User: The target is a PKD domain from the human dyslexia-associated protein KIAA0319, and the binder is an antibody Fv.

Target: RARAGGRHVLVLPNNSITLDGSRSTDDQRIVSYLWIRDGQSPAAGDVIDGSDHSVALQLTNLVEGVYTFHLRVTDSQGASDTDTATVEVQPD

Starting design: VH: QVQLQQSGPRLVRPSQTLSLTCAISGDSVSNIKASYSWIRQSPSRGLEWLGRTLLQLRWRNEYAVSVKSRITVNPDTSRNQFTLQLNSVTPEDTALYYCARKEKIDIENVKFYWGQGTLVTVSS VL: QSALTQPASVSGSPGQSITISCTGTSSDIGRFEDVTWYQQHPDKAPKVLLYYVDFRPSGVSSRFSGSKSGNTASLTISGLQAEDQADYHCSSKAENDTWVFGGGTKLTVL

The predicted pose of the binder on its target:
Amino acid sequence: RARAGGRHVLVLPNNSITLDGSRSTDDQRIVSYLWIRDGQSPAAGDVIDGSDHSVALQLTNLVEGVYTFHLRVTDSQGASDTDTATVEVQPD
Amino acid sequence: QVQLQQSGPRLVRPSQTLSLTCAISGDSVSNIKASYSWIRQSPSRGLEWLGRTLLQLRWRNEYAVSVKSRITVNPDTSRNQFTLQLNSVTPEDTALYYCARKEKIDIENVKFYWGQGTLVTVSS
Amino acid sequence: QSALTQPASVSGSPGQSITISCTGTSSDIGRFEDVTWYQQHPDKAPKVLLYYVDFRPSGVSSRFSGSKSGNTASLTISGLQAEDQADYHCSSKAENDTWVFGGGTKLTVL
Repeated sequence: RARAGGRHVLVLPNNSITLDGSRSTDDQRIVSYLWIRDGQSPAAGDVIDGSDHSVALQLTNLVEGVYTFHLRVTDSQGASDTDTATVEVQPD
Repeated sequence: QVQLQQSGPRLVRPSQTLSLTCAISGDSVSNIKASYSWIRQSPSRGLEWLGRTLLQLRWRNEYAVSVKSRITVNPDTSRNQFTLQLNSVTPEDTALYYCARKEKIDIENVKFYWGQGTLVTVSS
Repeated sequence: QSALTQPASVSGSPGQSITISCTGTSSDIGRFEDVTWYQQHPDKAPKVLLYYVDFRPSGVSSRFSGSKSGNTASLTISGLQAEDQADYHCSSKAENDTWVFGGGTKLTVL
């Protein structure tokens, strides 16, 4: 049900990305999206304009490392599902 | 079944190095789904996260600001363990020390493991 | 002196609901959705009750629930039982790849 977009690779100096949750599906209307940064991820990287509560998570200023984000989607009945995306940021 | 077994001294003199070991059984310390932390507890400071090690592209170490200049946390893959070294200890480092493992299979299936705890007294 | 502020104590009667708060700065708790709650009985290691604000590990009662709004996370215990008498701690992922704890809350069941 949740669709977070899977694996991504960036090579520095490219340090921004959008994770797109719009392929998420539900037979009820999806009413919320929440992107949760996994605690094993580096703390670096800025979330633009509260996009972690939006269908598309926008990130900038990423540094080298492996970032894991969990997308939680919640439908109008209160049911939720999760999926995971990763961003591997490699040095130049 | 994963288990954490702590070992190390219970008494350390001021200015010396405190060294503790946490041995893992039932899985590898190199499991990329896991991270390994040292946490201590004292009556005056409560629970305090000291640092962790985890394997991603490479081994990463993260340390609390309060101890960053004195601490090292190292994995030892050949012995399947991880260690704490805390240099230049003072009586304020007296505490109950725990090692811990957080294993994330997926966000809805996270497992937490604690060592048995080691009470370390720093005094002369 | 703790980065996260919890009430020092709370109390409740069996069957009631109680809520324990955990508040810090945006850099200590507000930036991430990565709050963990722990229960600790005397002379025992802490036990994780909730992680990522409101996820429960296998084996943890659904009487424990969590929420977060801005810089404040909350643990709610419904249907309070005598065995819930314990210390409760919160922790959060903070900036600069660090973790911080609250000062702890002693729950008394009357």

Where is the site?

Model: It spans several target strands and the loop from Asp38 to Val47. The structures and binding effects described here are all computed, not measured. Numbering is sequential along each chain, without an antibody numbering scheme.

User: With light-chain R31K, F32Y, P57R and D97G, would the complex be more or less stable?

Model: About equally stable, by prediction. Light-chain Lys31 trades a backbone hydrogen bond and an unfavorable approach to target Arg37 for a salt bridge with target Asp46. Light-chain Tyr32 bonds to the target's Ala43 backbone as light-chain Asp97 did, while Arg57 on that chain makes no lasting contact. A heavy-chain salt bridge to target Glu64 disappears, so gains and losses may cancel. The start remains the working design.

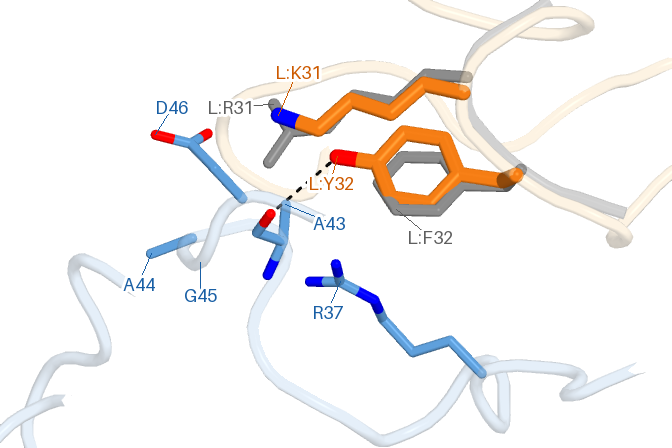
Light-chain R31K and F32Y near target Arg37, Ala43 and Asp46, with old side chains gray, new ones orange and target residues blue. The close-ups each come from a single predicted structure, whose polar contacts are dashed; only those that persist from model to model count as bonds in the text.

User: Do light-chain K93L and W99Y make the association less stable?

Model: No, predicted stability is about the same, and neither is kept. Leucine cannot replace the lysine's hydrogen bonds to the target backbone at Gly39 and Ser41, and tyrosine only grazes Gly39, where tryptophan rested. A new salt bridge between light-chain Asp97 and target Arg37 may compensate.

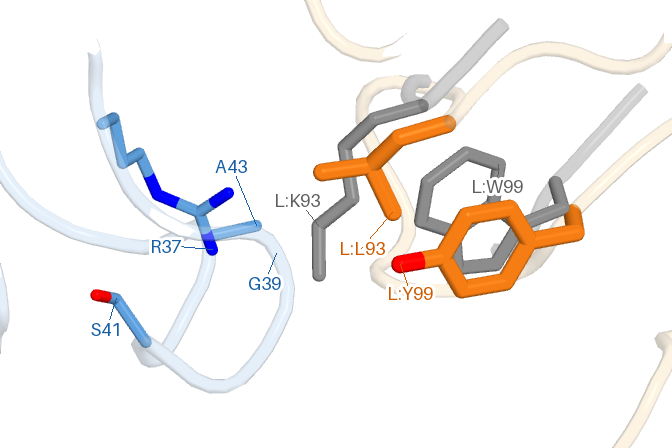
Light-chain K93L and W99Y near target Arg37, Gly39 and Ser41.

User: Do light-chain E33Q and K93L compromise binding relative to the working design?

Model: Yes, predicted binding suffers, so both are dropped. The original glutamate lies against target Ile36, and the lysine bonds to the target loop's backbone. This variant cannot be placed reliably, so no new contacts explain the decline.

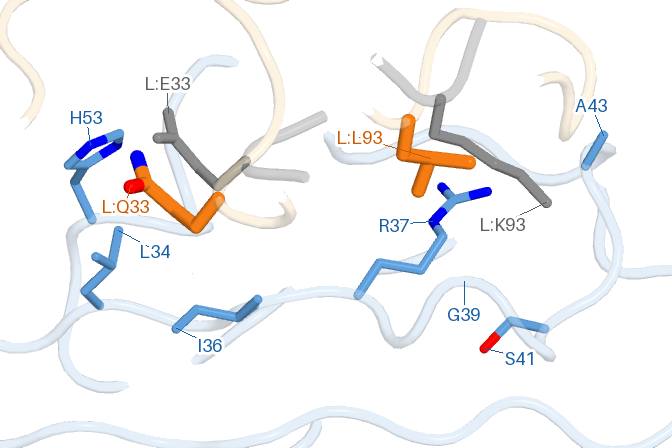
Light-chain E33Q and K93L near target Ile36, Gly39 and Ser41.

User: Are heavy-chain Q56S and light-chain R31I likely to hurt the interaction?

Model: Yes, they are predicted to hurt it badly. Heavy-chain Gln56 bonds to the target's Gln40 backbone and touches its Val66, while light-chain Arg31 bonds to the target's Gly45 backbone. Serine may be too short, and isoleucine's side chain cannot hydrogen-bond, but without a dependable pose this is conjecture. The working design stays.

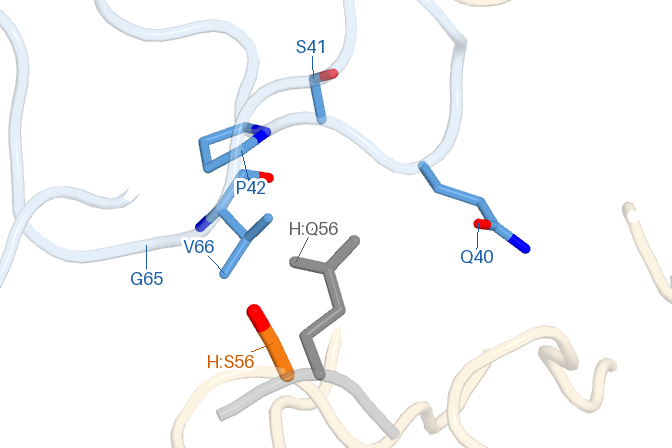
Heavy-chain Q56S near target Gln40 and Val66.

User: Would a variant with heavy-chain R58H and I107Y plus light-chain E33F and K93L bind more weakly or more strongly?

Model: Probably neither: it is modelled as roughly equal and is not adopted. The tyrosine adds target Ile36 to existing contacts with His70 and Thr82, and the phenylalanine extends from Ile36 to target Leu34 and Arg72. However, histidine reduces the salt bridge with target Glu64 to a hydrogen bond, and leucine gives up the lysine's backbone bonds. Extra packing may balance the polar losses.

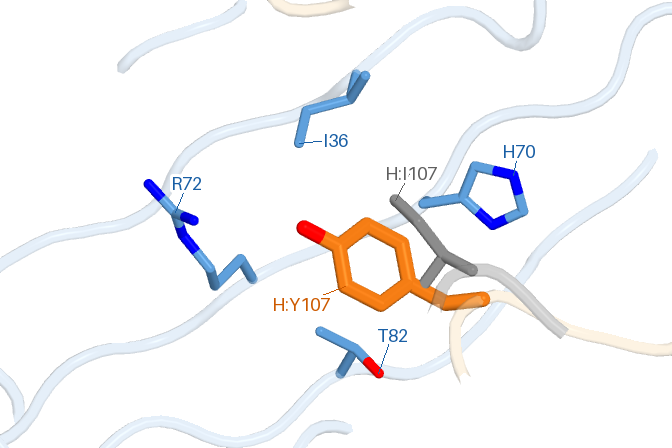
Heavy-chain I107Y near target Ile36, His70 and Thr82.

User: With light-chain E33Y alone, would the complex be more or less stable?

Model: Far more stable, by prediction, and this becomes the working design. Where glutamate touched target Ile36, tyrosine covers both Leu34 and Ile36. These hydrophobic strand residues probably suit an aromatic ring better than a carboxylate, which is costly to shield from water.

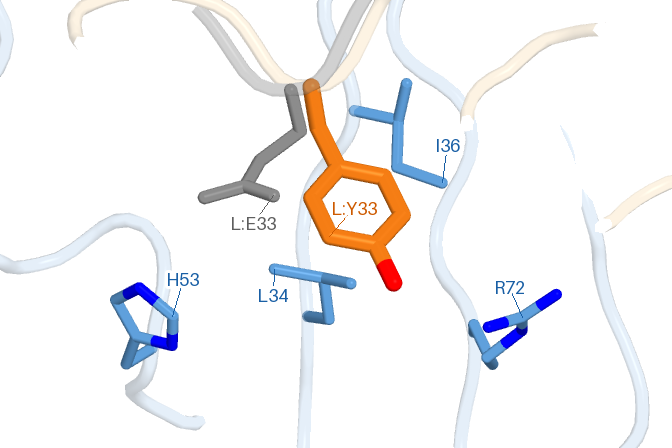
Light-chain E33Y near target Leu34 and Ile36.

User: Do heavy-chain Q56A and K104Y with light-chain R31Y and D34L destabilize the association?

Model: No, computed stability is about the same, so the working design stands. Heavy-chain Ala56 loses the bond to target Gln40, and heavy-chain Tyr104 exchanges a salt bridge with target Asp38 for packing against Gly39 and Gln40. Light-chain Tyr31 bonds to the target backbone at Gly45 and Val47, and light-chain Leu34 settles against target Asp38 and Gly39. The loop seems to be held differently but comparably.

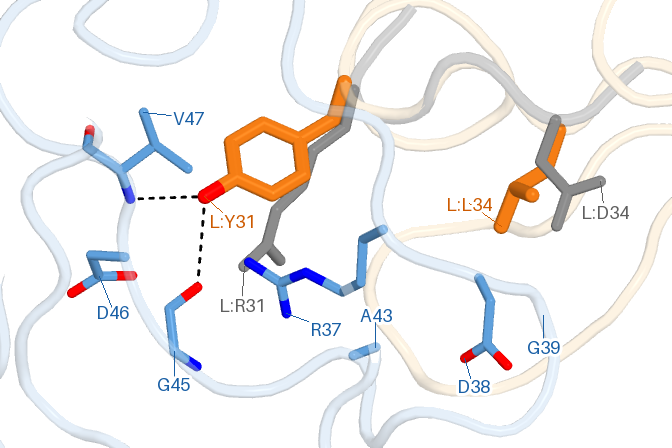
Light-chain R31Y and D34L near target Asp38, Gly39, Gly45 and Val47.

User: Do heavy-chain Q56I and L57R compromise binding?

Model: Yes, modelled binding is weaker, and neither is kept. Isoleucine retains contact with target Val66 but loses the bond to Gln40. Arginine forms a salt bridge with target Glu88 at the cost of leucine's packing on Gly65 and Val66, and neighboring heavy-chain Arg58 loses its bridge to target Glu64. The new charge pair apparently cannot repay those losses.

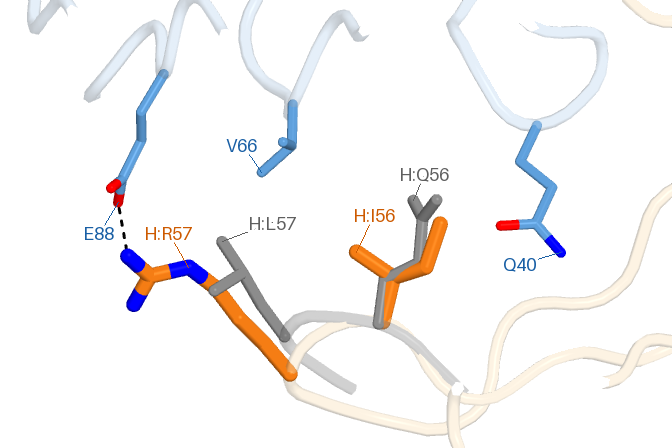
Heavy-chain Q56I and L57R near target Gln40, Val66 and Glu88, with the old binder overlaid on the new pose.

User: Is light-chain K93L by itself likely to hurt the interaction?

Model: It probably does, though the prediction is uncertain, and the working design is unchanged. Leucine rests against target Arg37 and Ala43 but forfeits the lysine's hydrogen bonds to the Gly39 and Ser41 backbone, which may be worth more in this setting.

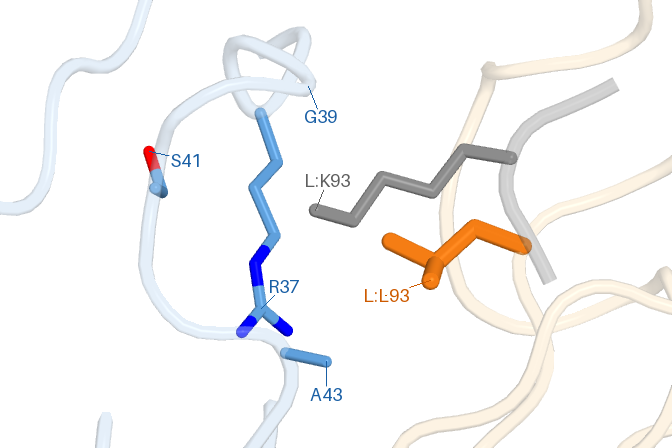
Light-chain K93L near target Arg37, Gly39, Ser41 and Ala43.

User: Would the variant with heavy-chain R60S and light-chain F55D bind more weakly or more strongly?

Model: Much more weakly, according to the prediction, so it is set aside. It removes an arginine that bonds to the target's Gln40 backbone and a ring that lies against target Arg72. Aspartate could in principle pair with Arg72, but no trustworthy pose emerges, and neither mutation can be blamed alone.

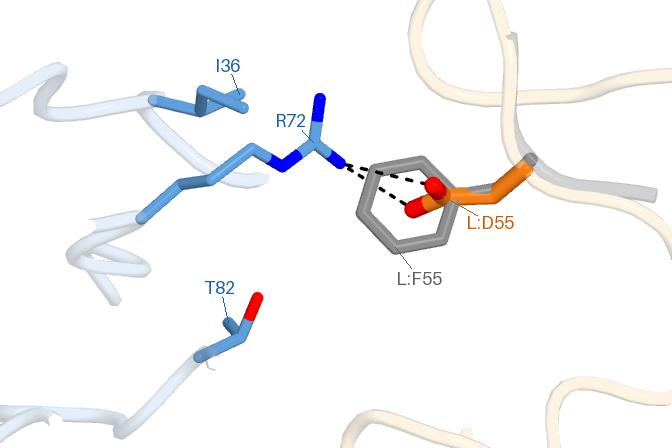
Light-chain F55D near target Ile36, Arg72 and Thr82.

User: With heavy-chain Q56F and R60T plus light-chain F32E and Y33F, would the complex be more or less stable?

Model: Far less stable in the prediction, and none is kept. Both replaced heavy-chain residues bonded to the target's Gln40 backbone. Light-chain Phe32 covered target Arg37 and Ala43, and light-chain Tyr33 covered target Leu34 and Ile36. Disturbing these together may be too much, but the variant's placement is too uncertain to tell.

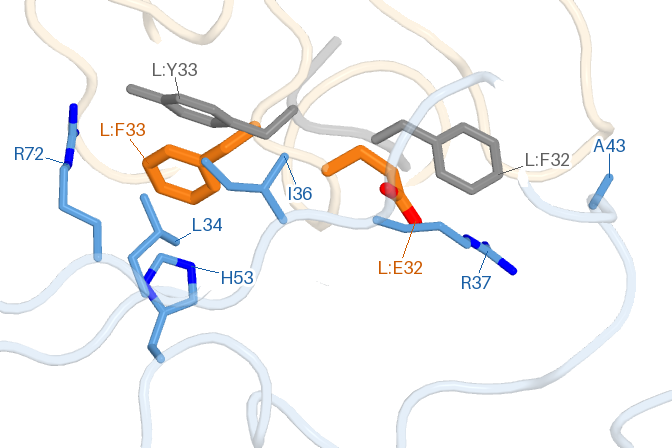
Light-chain F32E and Y33F near target Leu34, Ile36, Arg37 and Ala43.

User: Do heavy-chain K104S and light-chain Y33Q, K93L and W99Y make the association less stable?

Model: No, it is predicted to become more stable, and all four enter the working design. The direct contacts do not explain this. Serine loses the salt bridge to target Asp38, glutamine keeps target Ile36 but not Leu34, and leucine and tyrosine only brush target Gly39. New packing elsewhere, on target Gln40, Pro42 and Thr82, suggests that the interface resettles. The credit belongs to the combination.

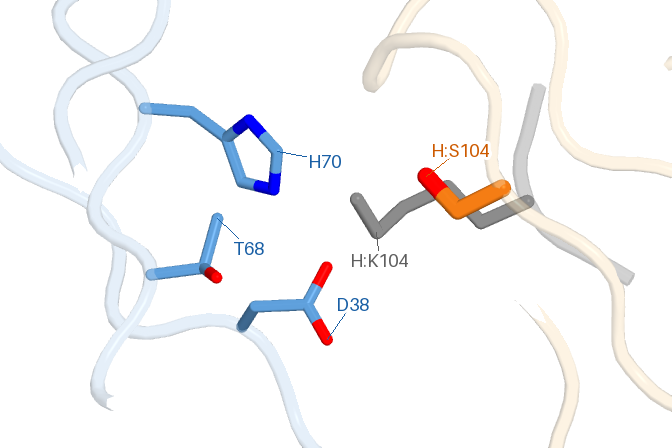
Heavy-chain K104S near target Asp38, Thr68 and His70.

User: Do heavy-chain K102A and E108D compromise binding?

Model: No, they bring a slight predicted improvement and are carried forward. The alanine, like the lysine, hardly reaches target Gln40. The shorter aspartate gives up contact with target Thr82 but withdraws from target Asp81, possibly easing repulsion. Heavy-chain Ser35 also gains hydrogen bonds to target Gln40.

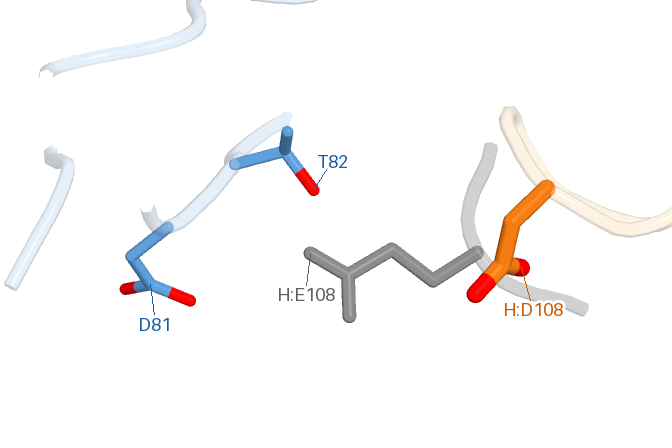
Heavy-chain E108D near target Asp81 and Thr82.

User: Are light-chain D34E and L93Y likely to hurt the interaction?

Model: Yes, they are expected to weaken it, so both are dropped. Glutamate preserves the salt bridge to target Arg37, and tyrosine keeps leucine's packing while adding a bond to the target's Ala43 backbone. The larger side chains may displace their neighbors, since light-chain Arg31 loses its bond to target Ala43 and light-chain Gln33 leaves target Ile36.

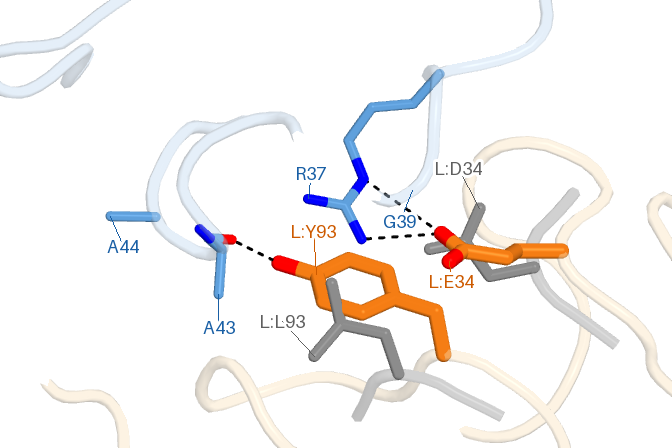
Light-chain D34E and L93Y near target Arg37 and Ala43.

User: Would the light-chain Q33E and N96S variant bind more weakly or more strongly?

Model: Far more weakly, by prediction, leaving the working design in place. Light-chain position 96 has no lasting contact either way, and glutamate touches target Leu34 and Ile36 as glutamine did. Putting charge on that hydrophobic patch is a plausible cause, though this variant does not isolate it.

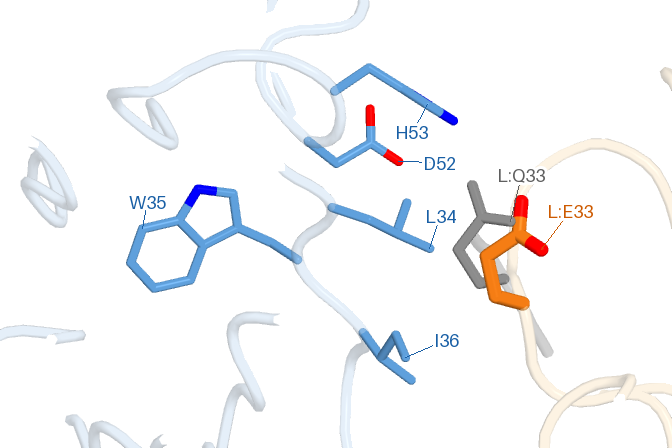
Light-chain Q33E near target Leu34, Ile36 and Asp52.

User: With heavy-chain Q56R and light-chain Q33D, would the complex be more or less stable?

Model: Much less stable as modelled, and neither is adopted. Aspartate loses the packing on target Leu34 and Ile36 and sits near target Asp52, where repulsion is likely. Arginine still engages target Gln40 but loses the glutamine's hold on target Val66. Either mutation could contribute.

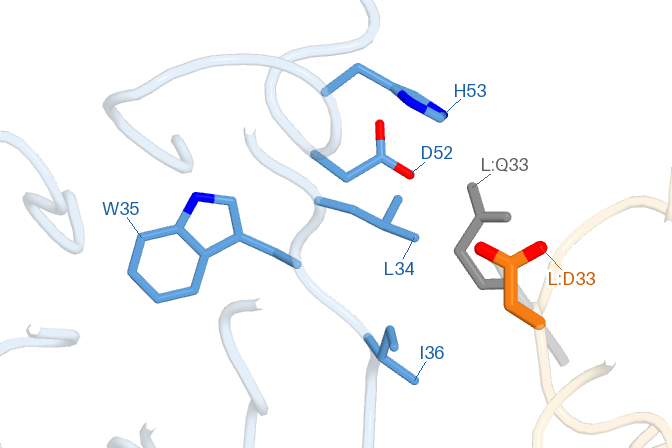
Light-chain Q33D near target Leu34, Ile36 and Asp52.

User: Which design comes out best overall?

Model: The one carrying heavy-chain K102A, K104S and E108D with light-chain E33Q, K93L and W99Y. It is predicted to bind far better than the start, with a confidently modelled interface.

Final design: VH: QVQLQQSGPRLVRPSQTLSLTCAISGDSVSNIKASYSWIRQSPSRGLEWLGRTLLQLRWRNEYAVSVKSRITVNPDTSRNQFTLQLNSVTPEDTALYYCARAESIDIDNVKFYWGQGTLVTVSS VL: QSALTQPASVSGSPGQSITISCTGTSSDIGRFQDVTWYQQHPDKAPKVLLYYVDFRPSGVSSRFSGSKSGNTASLTISGLQAEDQADYHCSSLAENDTYVFGGGTKLTVL

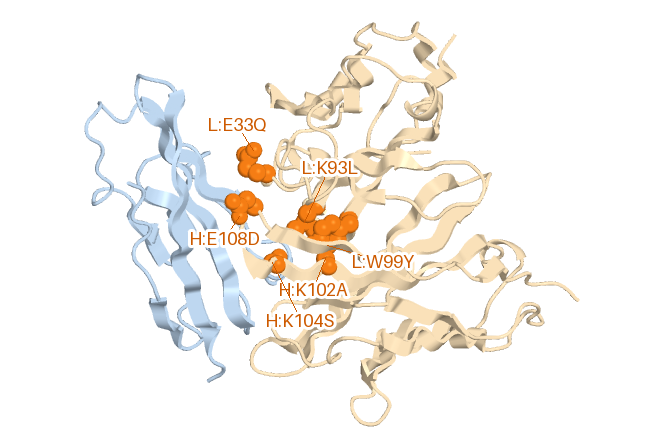
The final complex, with the target pale blue, the binder pale orange and side chains that differ from the start as orange spheres.

User: What does this target want from a binder?

Model: The predictions favor hydrogen bonding along the target loop, much of it to backbone, from heavy-chain Ser35, Arg52, Gln56, Glu62 and Ser104 and light-chain Arg31 and Tyr52. They also favor an acid and an aromatic ring at each of two target arginines: light-chain Asp34 and Phe32 at Arg37, and light-chain Asp54 and Phe55 at Arg72. Heavy-chain Leu57 supplies hydrophobic packing at target Val66, as heavy-chain Ile107 does at target His70 and Thr82, while heavy-chain Arg58 pairs with target Glu64.

Over target Leu34 and Ile36, they favor an uncharged light-chain residue 33, either tyrosine or, with suitable accompanying mutations, glutamine. They argue against acids there and, on evidence from combined mutations only, against replacing heavy-chain Leu57 or Arg60 or enlarging light-chain residues 34 and 93 together. Context matters too: light-chain Leu93 is probably unfavorable alone, yet belongs to the best predicted combination.